# Working Around a Tryptophan: Binder Substitutions on a SOUL Heme-Binding Protein

A tryptophan dominates this site. It sits on a loop of the target, a bacterial SOUL heme-binding protein, flanked by prolines and an isoleucine, with two helices close by. The binder is a 76-residue minibinder, three helices joined by loops, and much of its interface gathers around that one broad ring.

Target sequence: MLKHVAALASTLALSACSVFGVRSGTEEPRFEALGTEAGLEFRRYAPRLAAETVVPAPEEAARSEGFSRLARYIFGGNQGSARIAMTAPVAQDSMRIAMTAPVAQAATPSGYRIRFFLPAALRDPPAPLDARVTVVEVPAETVAVQRFTGLPSPEAVAEARRRLEAALPATRWVAAGEAVAWFYDPPWTIPALRRNEVAVPVVPR

Starting binder sequence: QLTLDERVDLLLREAAARKRALRERGDEEAIARLVDEALERHRRINKEFFPEFMDDEPLVKGDSEEEREALLRMTR

Predicted complex (target, then binder):
């Protein structure tokens, strides 16, 4: 029993980039749990840094393209430290950044906004080489959360959003912003194992 | 051109239909082979869409077992 648990944990640590979405090896933004009301979970998040891109495409295509842009950023598509570049003869070092969960998706007038949250320890993220990628701060917020599993089709995301919105009036919270979808497993995870959420910013009544 | 999710959905619907037919015959060994085939096809589709993130290394044993179990339970 203990040996099998230790072996799995060791495998996760050794293969974090290639085993994205495994339960214990991927960093998630920290939050204060505020409890459950009407079947919704409530969480308080501190400010977070994210790499962001807006893709002018239909939802599923935008999700795939956005994921690829941001993955390239964290795996070396960036400028790295300027001080290293000043001491190196000709090379500018790139930085590999650990992937976190979830990947965030929101509709905008210009297409779909895709975000990777950056590791909490990364306080000065490198500039992206891809002009379509920016680093942003996501402000502190309290959110209502509706979980759902499976392939996060546009219809599944919309249904989870509707369930959240229908339950919210029975709580002490009021919607204060637009819904965001959170996908905790990478696109290469089989649908039955995918963990997803819809989150809506809230304030007290 | 089909998206990744559409390709995977078609794969899984086809596998579910074939599994149902094999279960009616009680052919558990063929079901096991079907599940392995579906996992391999799924890996190939994902490598096509995300070649930078998919290597040729074998799946982690624990992850492979969880995925296999999920496919065995599909449409039952």
């Amino acid at each position: 029993m203990l040996k099998h648990v230790a072996a799995l944990a060791s495998t996760l640590a050794l293969s974090a980039c290639s085993v994205f979405g495994v339960r214990s090896g991927t960093e998630e933004p920290r939050f204060e749990a505020l409890g459950t009301e009407a079947g919704l979970e409530f969480r308080r998040y501190a400010p977070r840094l994210a790499a962001e891109t807006v893709v002018p495409a239909p939802e599923e295509a935008a999700r795939s393209e956005g994921f690829s842009r941001l993955a390239r950023y964290i795996f070396g598509g960036n400028q790295g430290s300027a001080r290293i570049a000043m001491t190196a003869p000709v090379a500018q070092d790139s930085m590999r950044i650990a992937m976190t969960a979830p990947v965030a998706q929101a509709a905008t007038p210009s297409g779909y906004r895709i975000r990777f949250f950056l590791p909490a320890a990364l306080r000065d993220p490198p500039a992206p080489l891809d002009a379509r990628v920016t680093v942003v701060e996501v402000p502190a917020e309290t959110v209502a959360v509706q979980r759902f599993t499976g392939l996060p089709s546009p219809e599944a995301v919309a249904e989870a959003r509707r369930r959240l919105e229908a339950a919210l009036p029975a709580t002490r919270w009021v919607a204060a912003g637009e819904a965001v979808a959170w996908f905790y497993d990478p696109p290469w995870t089989i649908p039955a194992l995918r963990r997803n959420e819809v989150a809506v910013p809230v304030v007290p009544r | 051109q089909l998206t990744l999710d559409e390709r995977v959905d078609l794969l899984l619907r086809e596998a579910a239909a074939r599994k149902r037919a094999l279960r009616e015959r009680g052919d558990e060994e063929a079901i096991a082979r079907l599940v392995d085939e579906a996992l391999e096809r799924h890996r190939r589709i994902n490598k096509e869409f995300f070649p930078e993130f998919m290597d040729d290394e074998p799946l982690v044993k624990g992850d492979s077992e969880e995925e296999r179990e999920a496919l065995l339970r599909m449409t039952r």

The tryptophan is target W188. In the starting model, binder residues N46, F50, F53 and M54 all pack against it. F53 also reaches A71 and F75 on a target helix, and beside it binder E52 forms a salt bridge with target R72. Binder helix 1 runs along P187, L151 and P191, while helix 3 covers L193.

Below, substitutions are tried one at a time, each on the best design so far, called the parent. Structures and outcomes alike are computed, not measured at the bench.

## D63E

In terms of binding, D63E is predicted to be neither a gain nor a loss relative to the parent, which stays as it is. Residue 63 is in the loop before binder helix 3 and has no steady target contact as either aspartate or glutamate. The substitution keeps the negative charge and adds a little length, so a quiet result is unsurprising.

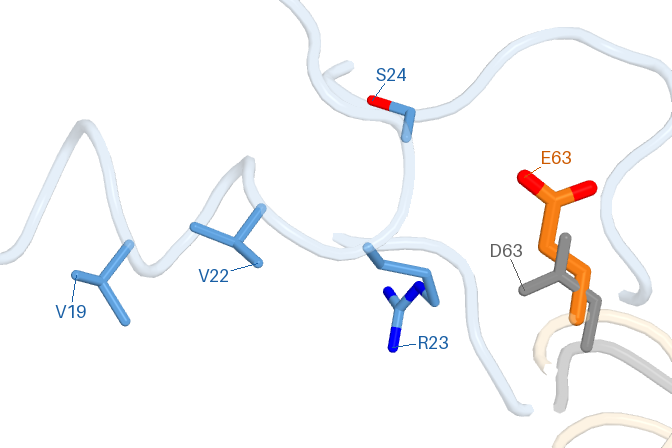
D63E in close-up, with the old side chain gray, the new one orange and target residues V19, V22, R23 and S24 blue. Throughout, dashed lines are the polar contacts of just the one model drawn; some don't hold up in repeat predictions, and the text doesn't count them.

## E67K

Consider E67K, which is predicted to leave binding about where it was. The parent is kept. On binder helix 3, E67 packs against target I190 and L193; K67 holds on to I190 but loses L193. Elsewhere, binder M74 picks up contacts with target P191 and A192. These gains may offset the loss, and the reversed charge appears to matter little here.

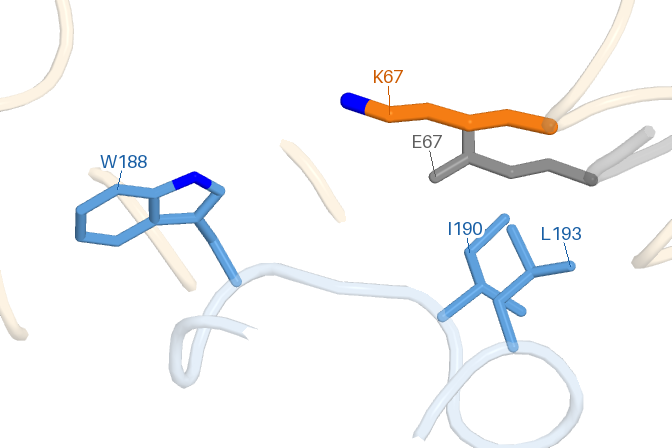
E67K beside target residues W188, I190 and L193.

## F53A

It would seem that F53A leaves predicted affinity for the target far lower, so the parent keeps its phenylalanine. F53, on the loop after binder helix 2, packs against target A71, F75 and W188. The model does not settle on a dependable placement for the mutant, so its contacts can't be compared. The likely reason is size: alanine is too small to fill the space of an aromatic ring.

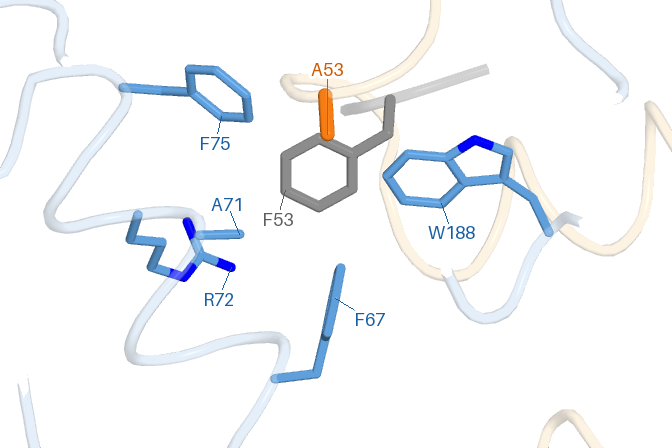
F53A near target residues F67, A71, R72, F75 and W188.

## E52Y

Against the parent, the E52Y mutant loses on predicted affinity, and E52 stays. This loop glutamate forms a salt bridge with target R72. Tyrosine carries no negative charge to pair with that arginine, which probably accounts for the drop, though the mutant's pose is too uncertain to show what Y52 does instead.

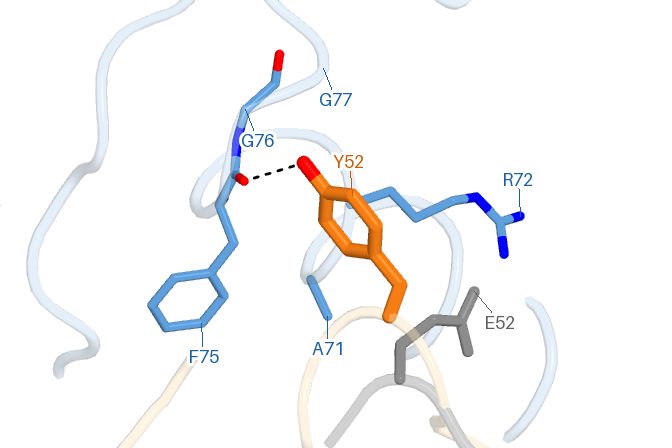
E52Y near target residues A71, R72, F75, G76 and G77.

## V8L

If the binder takes on V8L, its engagement with the target will likely be impaired. The parent remains in place. V8 sits on binder helix 1 and packs against target P191. Leucine is just as greasy but larger, so a tight fit is the plausible culprit; without a reliable pose for the mutant, that remains a guess.

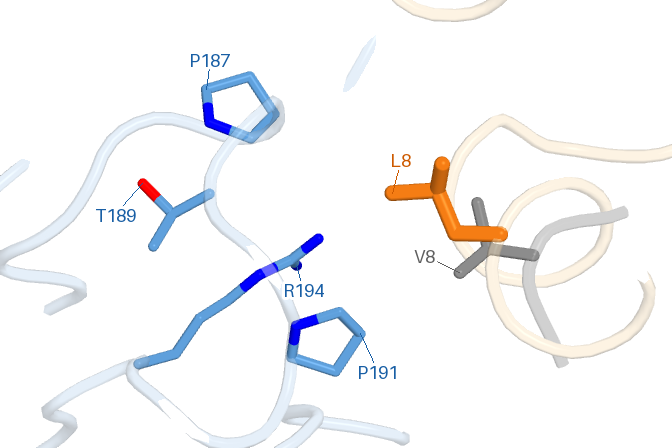
V8L near target residues P187, T189, P191 and R194.

## F53N

In terms of binding, F53N is predicted to be a step backward from the parent, which carries on unchanged. The substitution returns to the loop residue that packs against target A71, F75 and W188, this time replacing the ring with a small polar amide. Asparagine offers neither the bulk nor the greasiness of phenylalanine, a fair explanation for the loss. Again, the model gives no trustworthy pose.

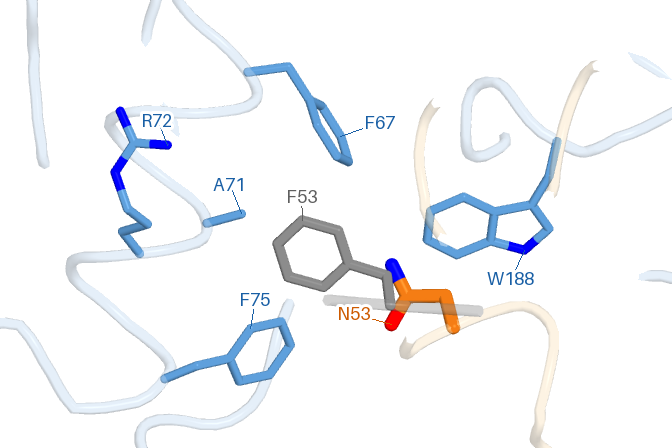
F53N near target residues F67, A71, R72, F75 and W188.

## F53Y

Consider F53Y, which is predicted to worsen binding even though it keeps an aromatic ring. The parent holds. Tyrosine differs from phenylalanine by a single hydroxyl, so the surroundings of A71, F75 and W188 on the target may have little tolerance for that extra polar group. The mutant's placement is uncertain, so the contacts themselves can't confirm this.

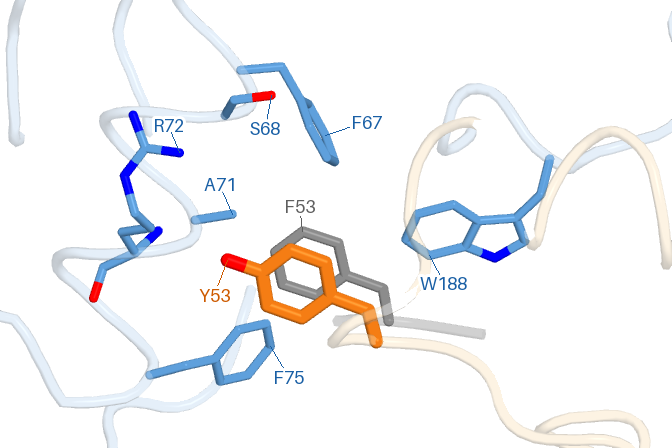
F53Y near target residues F67, S68, A71, R72, F75 and W188.

## D5Y

It would seem that D5Y leaves predicted affinity for the target higher, and the substitution is carried forward. D5, near the start of binder helix 1, packs against target L151 but places its negative charge close to another, target E60. Y5 removes that clash of charges. It packs against E60, L151, P152 and S153, hydrogen-bonds to R63, and makes a backbone hydrogen bond to E60. Nearby, binder T3 gains a hydrogen bond to E60, and F50 now touches S64. Losing the repulsion and gaining a broad ring both fit the improvement.

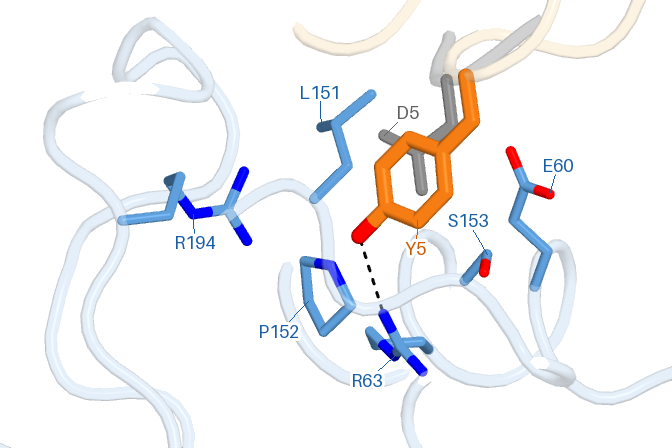
D5Y among target residues E60, R63, L151, P152, S153 and R194.

## A70S

Against the new parent, which carries Y5, the A70S mutant loses heavily on predicted affinity, and A70 stays. This small helix 3 residue of the binder packs against target L193. Serine is close to alanine in size but brings a polar hydroxyl to a greasy contact, the likeliest objection. No dependable pose is available to test the idea.

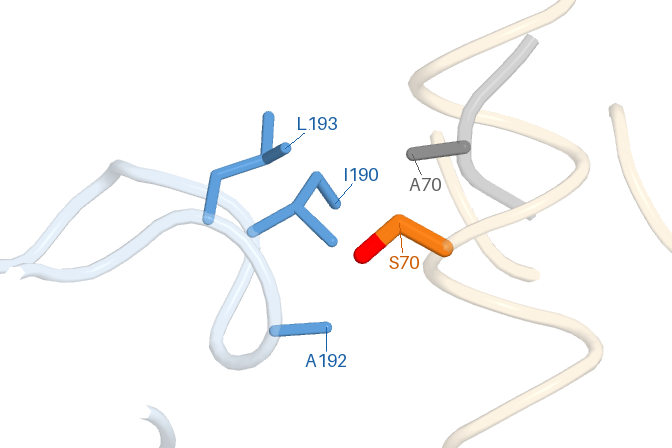
A70S near target residues I190, A192 and L193.

## L11H

If the binder takes on L11H, its engagement with the target will likely be enhanced, and the substitution joins the parent. Residue 11 lies on binder helix 1 and has no steady target contact before or after. The change that does appear is elsewhere: the side chain of binder H42, on helix 2, gains a hydrogen bond to the backbone of target W188. How a histidine at position 11 would bring that about is not clear from the contacts.

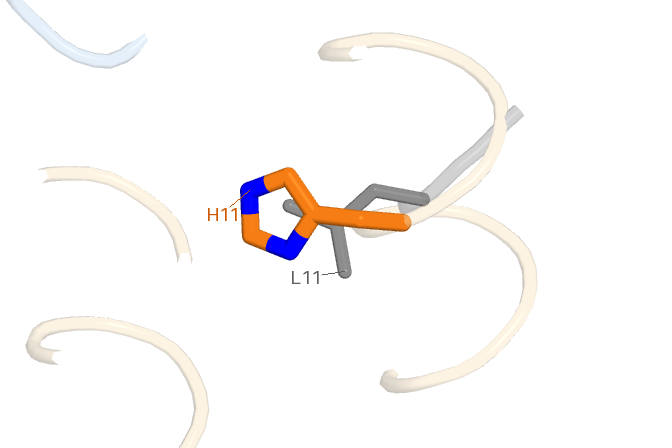
L11H on the binder, where no target residue is close enough to be drawn.

## E52W

In terms of binding, E52W is predicted to be a large step backward from the parent, which now holds Y5 and H11 and keeps E52. The glutamate both packs against target R72 and forms a salt bridge with it. Tryptophan is bulky and uncharged, so it can't replace that ionic pairing. The mutant's pose is unreliable, but the direction matches that of E52Y.

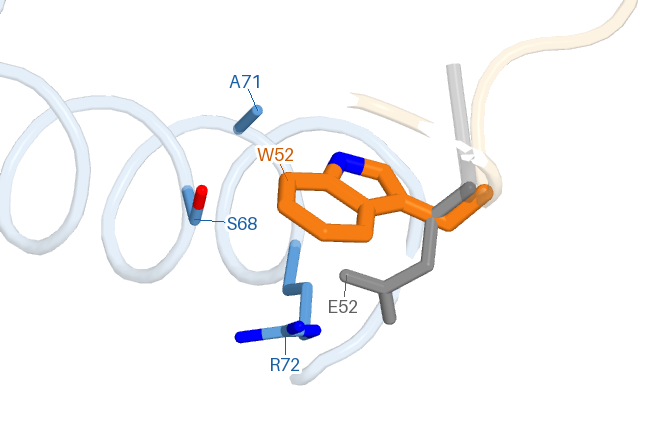
E52W near target residues S68, A71 and R72.

## P58E

Consider P58E, which is predicted to improve binding and is carried forward. Residue 58 sits in the loop between binder helices 2 and 3 and has no steady target contact as either proline or glutamate. Nearby, though, binder D56 gains a salt bridge with target R96. Replacing a rigid proline may let the loop settle differently, but that is only an inference.

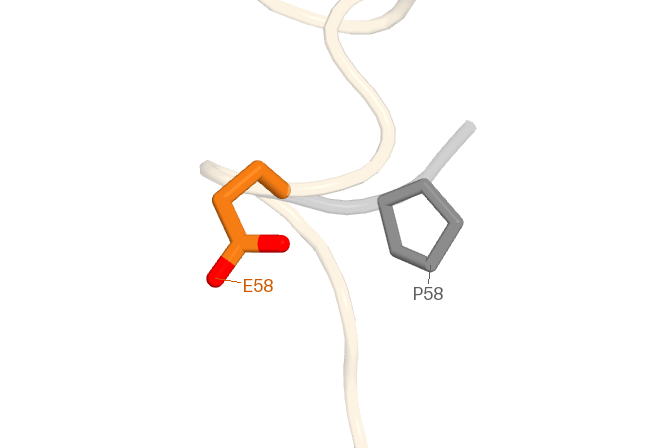
P58E with the old binder laid onto the new pose, where no target residue is close enough to be drawn.

## Y5Q

It would seem that Y5Q leaves predicted affinity for the target far lower, so the parent, now with Y5, H11 and E58, stays. Glutamine still hydrogen-bonds to target E60 and R63 and packs against E60 and L151. It loses the packing on P152 and S153 and the backbone hydrogen bond to E60. Polar contacts alone don't seem to make up for the missing aromatic ring.

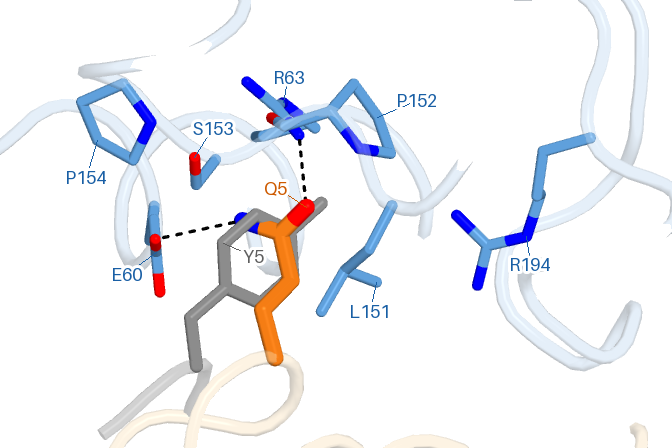
Y5Q among target residues E60, R63, L151, P152, S153, P154 and R194.

## E24A

Against the parent, the E24A mutant ties on predicted affinity, and nothing is carried forward. Residue 24 is toward the end of binder helix 1 and has no steady contact with the target in either form. Removing its charge therefore costs the interface little that the model can see.

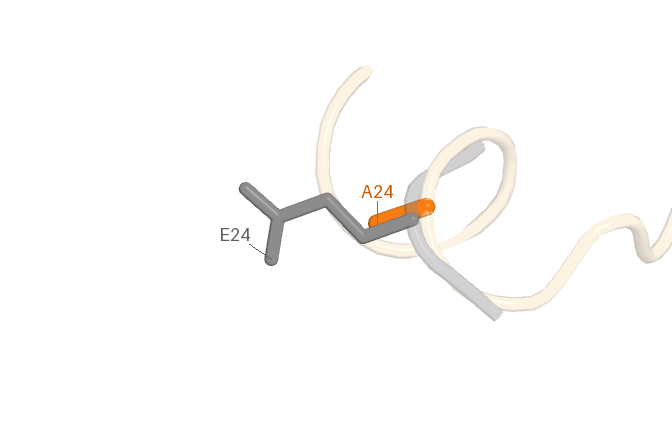
E24A on the binder, where no target residue is close enough to be drawn.

## D63V

If the binder takes on D63V, its engagement with the target will likely be preserved, neither better nor worse, and the parent stands. This is the loop position where glutamate was tried earlier. Valine discards the charge altogether, yet still makes no steady target contact, which fits a residue that the interface hardly notices.

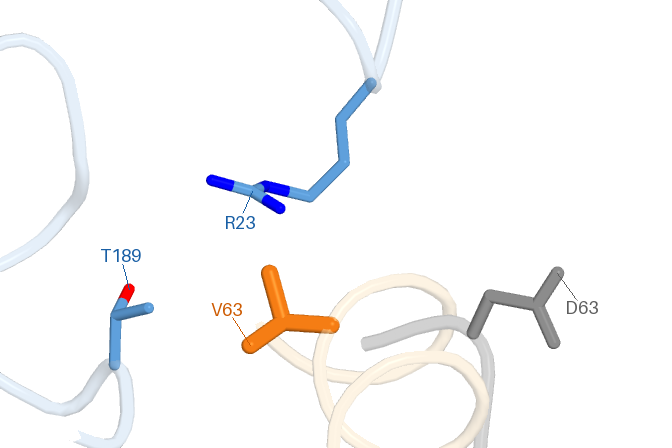
D63V with the old binder laid onto the new pose, near target residues R23 and T189.

## R41E

In terms of binding, R41E is predicted to be neither a gain nor a loss relative to the parent, which is retained. R41 lies on binder helix 2, next to H42, but has no steady target contact itself. Even a full reversal of charge leaves it without one, so the flat result is easy to accept.

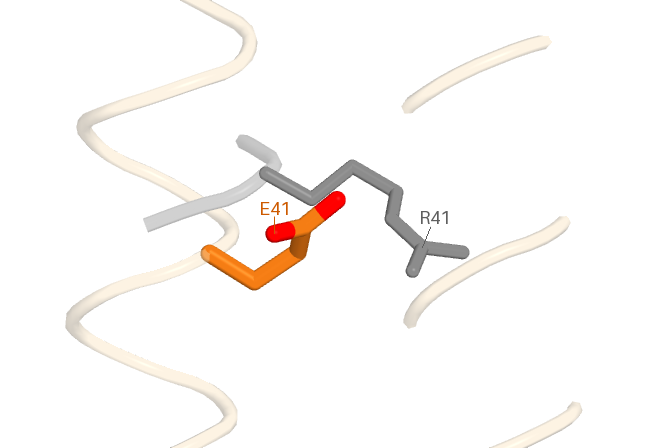
R41E on the binder, where no target residue is close enough to be drawn.

## L4F

Consider L4F, which is predicted to worsen binding; the parent keeps L4. In the parent, the backbone of L4, at the start of binder helix 1, hydrogen-bonds to target E60. F4 loses that bond and packs against P187 instead. Binder N46 gains a hydrogen bond to the backbone of W188, while F50 loses its contact with F67. The larger ring may disturb its surroundings, and the new contacts don't appear to compensate.

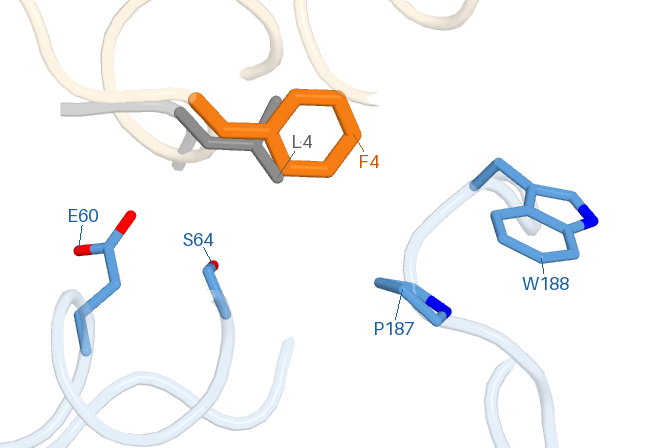
L4F near target residues E60, S64, P187 and W188.

## A32D

It would seem that A32D leaves predicted affinity for the target where it was, and the parent goes on without it. Residue 32 is on binder helix 2 and touches nothing on the target before or after. Binder L39, on the same helix, gains a contact with target I190, but this brings no visible benefit.

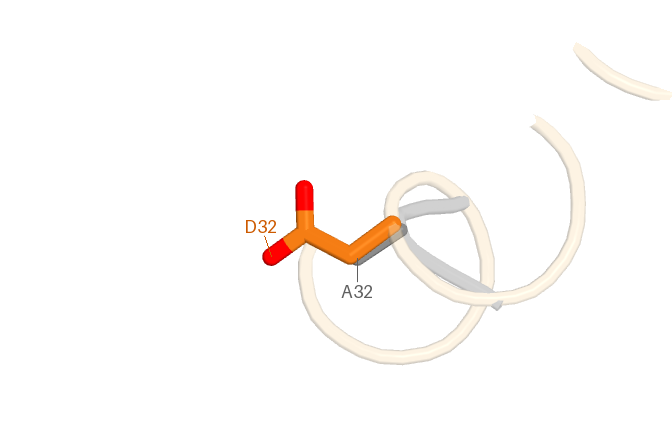
A32D on the binder, where no target residue is close enough to be drawn.

## The design that comes out ahead

The best design carries D5Y + L11H + P58E and is predicted to bind far better than the starting binder.

Final binder sequence: QLTLYERVDLHLREAAARKRALRERGDEEAIARLVDEALERHRRINKEFFPEFMDDEELVKGDSEEEREALLRMTR

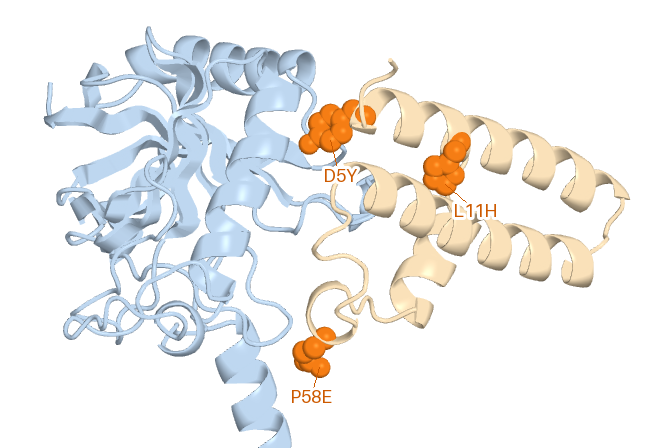
The whole final complex, with the target pale blue, the binder pale orange, and the side chains that differ from the start shown as orange spheres.

## What this target wants from a binder

The predictions favor a phenylalanine at binder position 53, set against target A71, F75 and W188. Alanine, asparagine and even tyrosine all fare worse there, so the spot seems to want a full ring with no polar addition. Next to it, position 52 favors a glutamate paired with target R72; the uncharged aromatics tyrosine and tryptophan both lose ground.

At position 5, tyrosine is favored over both aspartate and glutamine. A ring that can also hydrogen-bond suits the patch formed by E60, R63, L151, P152 and S153, whereas a negative charge beside E60 is best avoided. Position 4 favors leucine over phenylalanine.

Where the binder meets P191 and L193, small greasy residues look best: valine at position 8 and alanine at 70. Extra bulk at the first and a hydroxyl at the second are both predicted to hurt, although only one alternative was tried at each.

L11H and P58E help in the predictions without touching the target themselves, so they are better treated as useful findings than as general rules. The accompanying contacts, from H42 to the backbone of W188 and from D56 to R96, are worth preserving. Positions 24, 32, 41 and 63 appear tolerant of the changes tried, and 67 accepts lysine, which leaves some room to adjust other properties. F50, N46 and M54 also line W188, but no substitution tests them here, so their importance is inferred from contacts alone.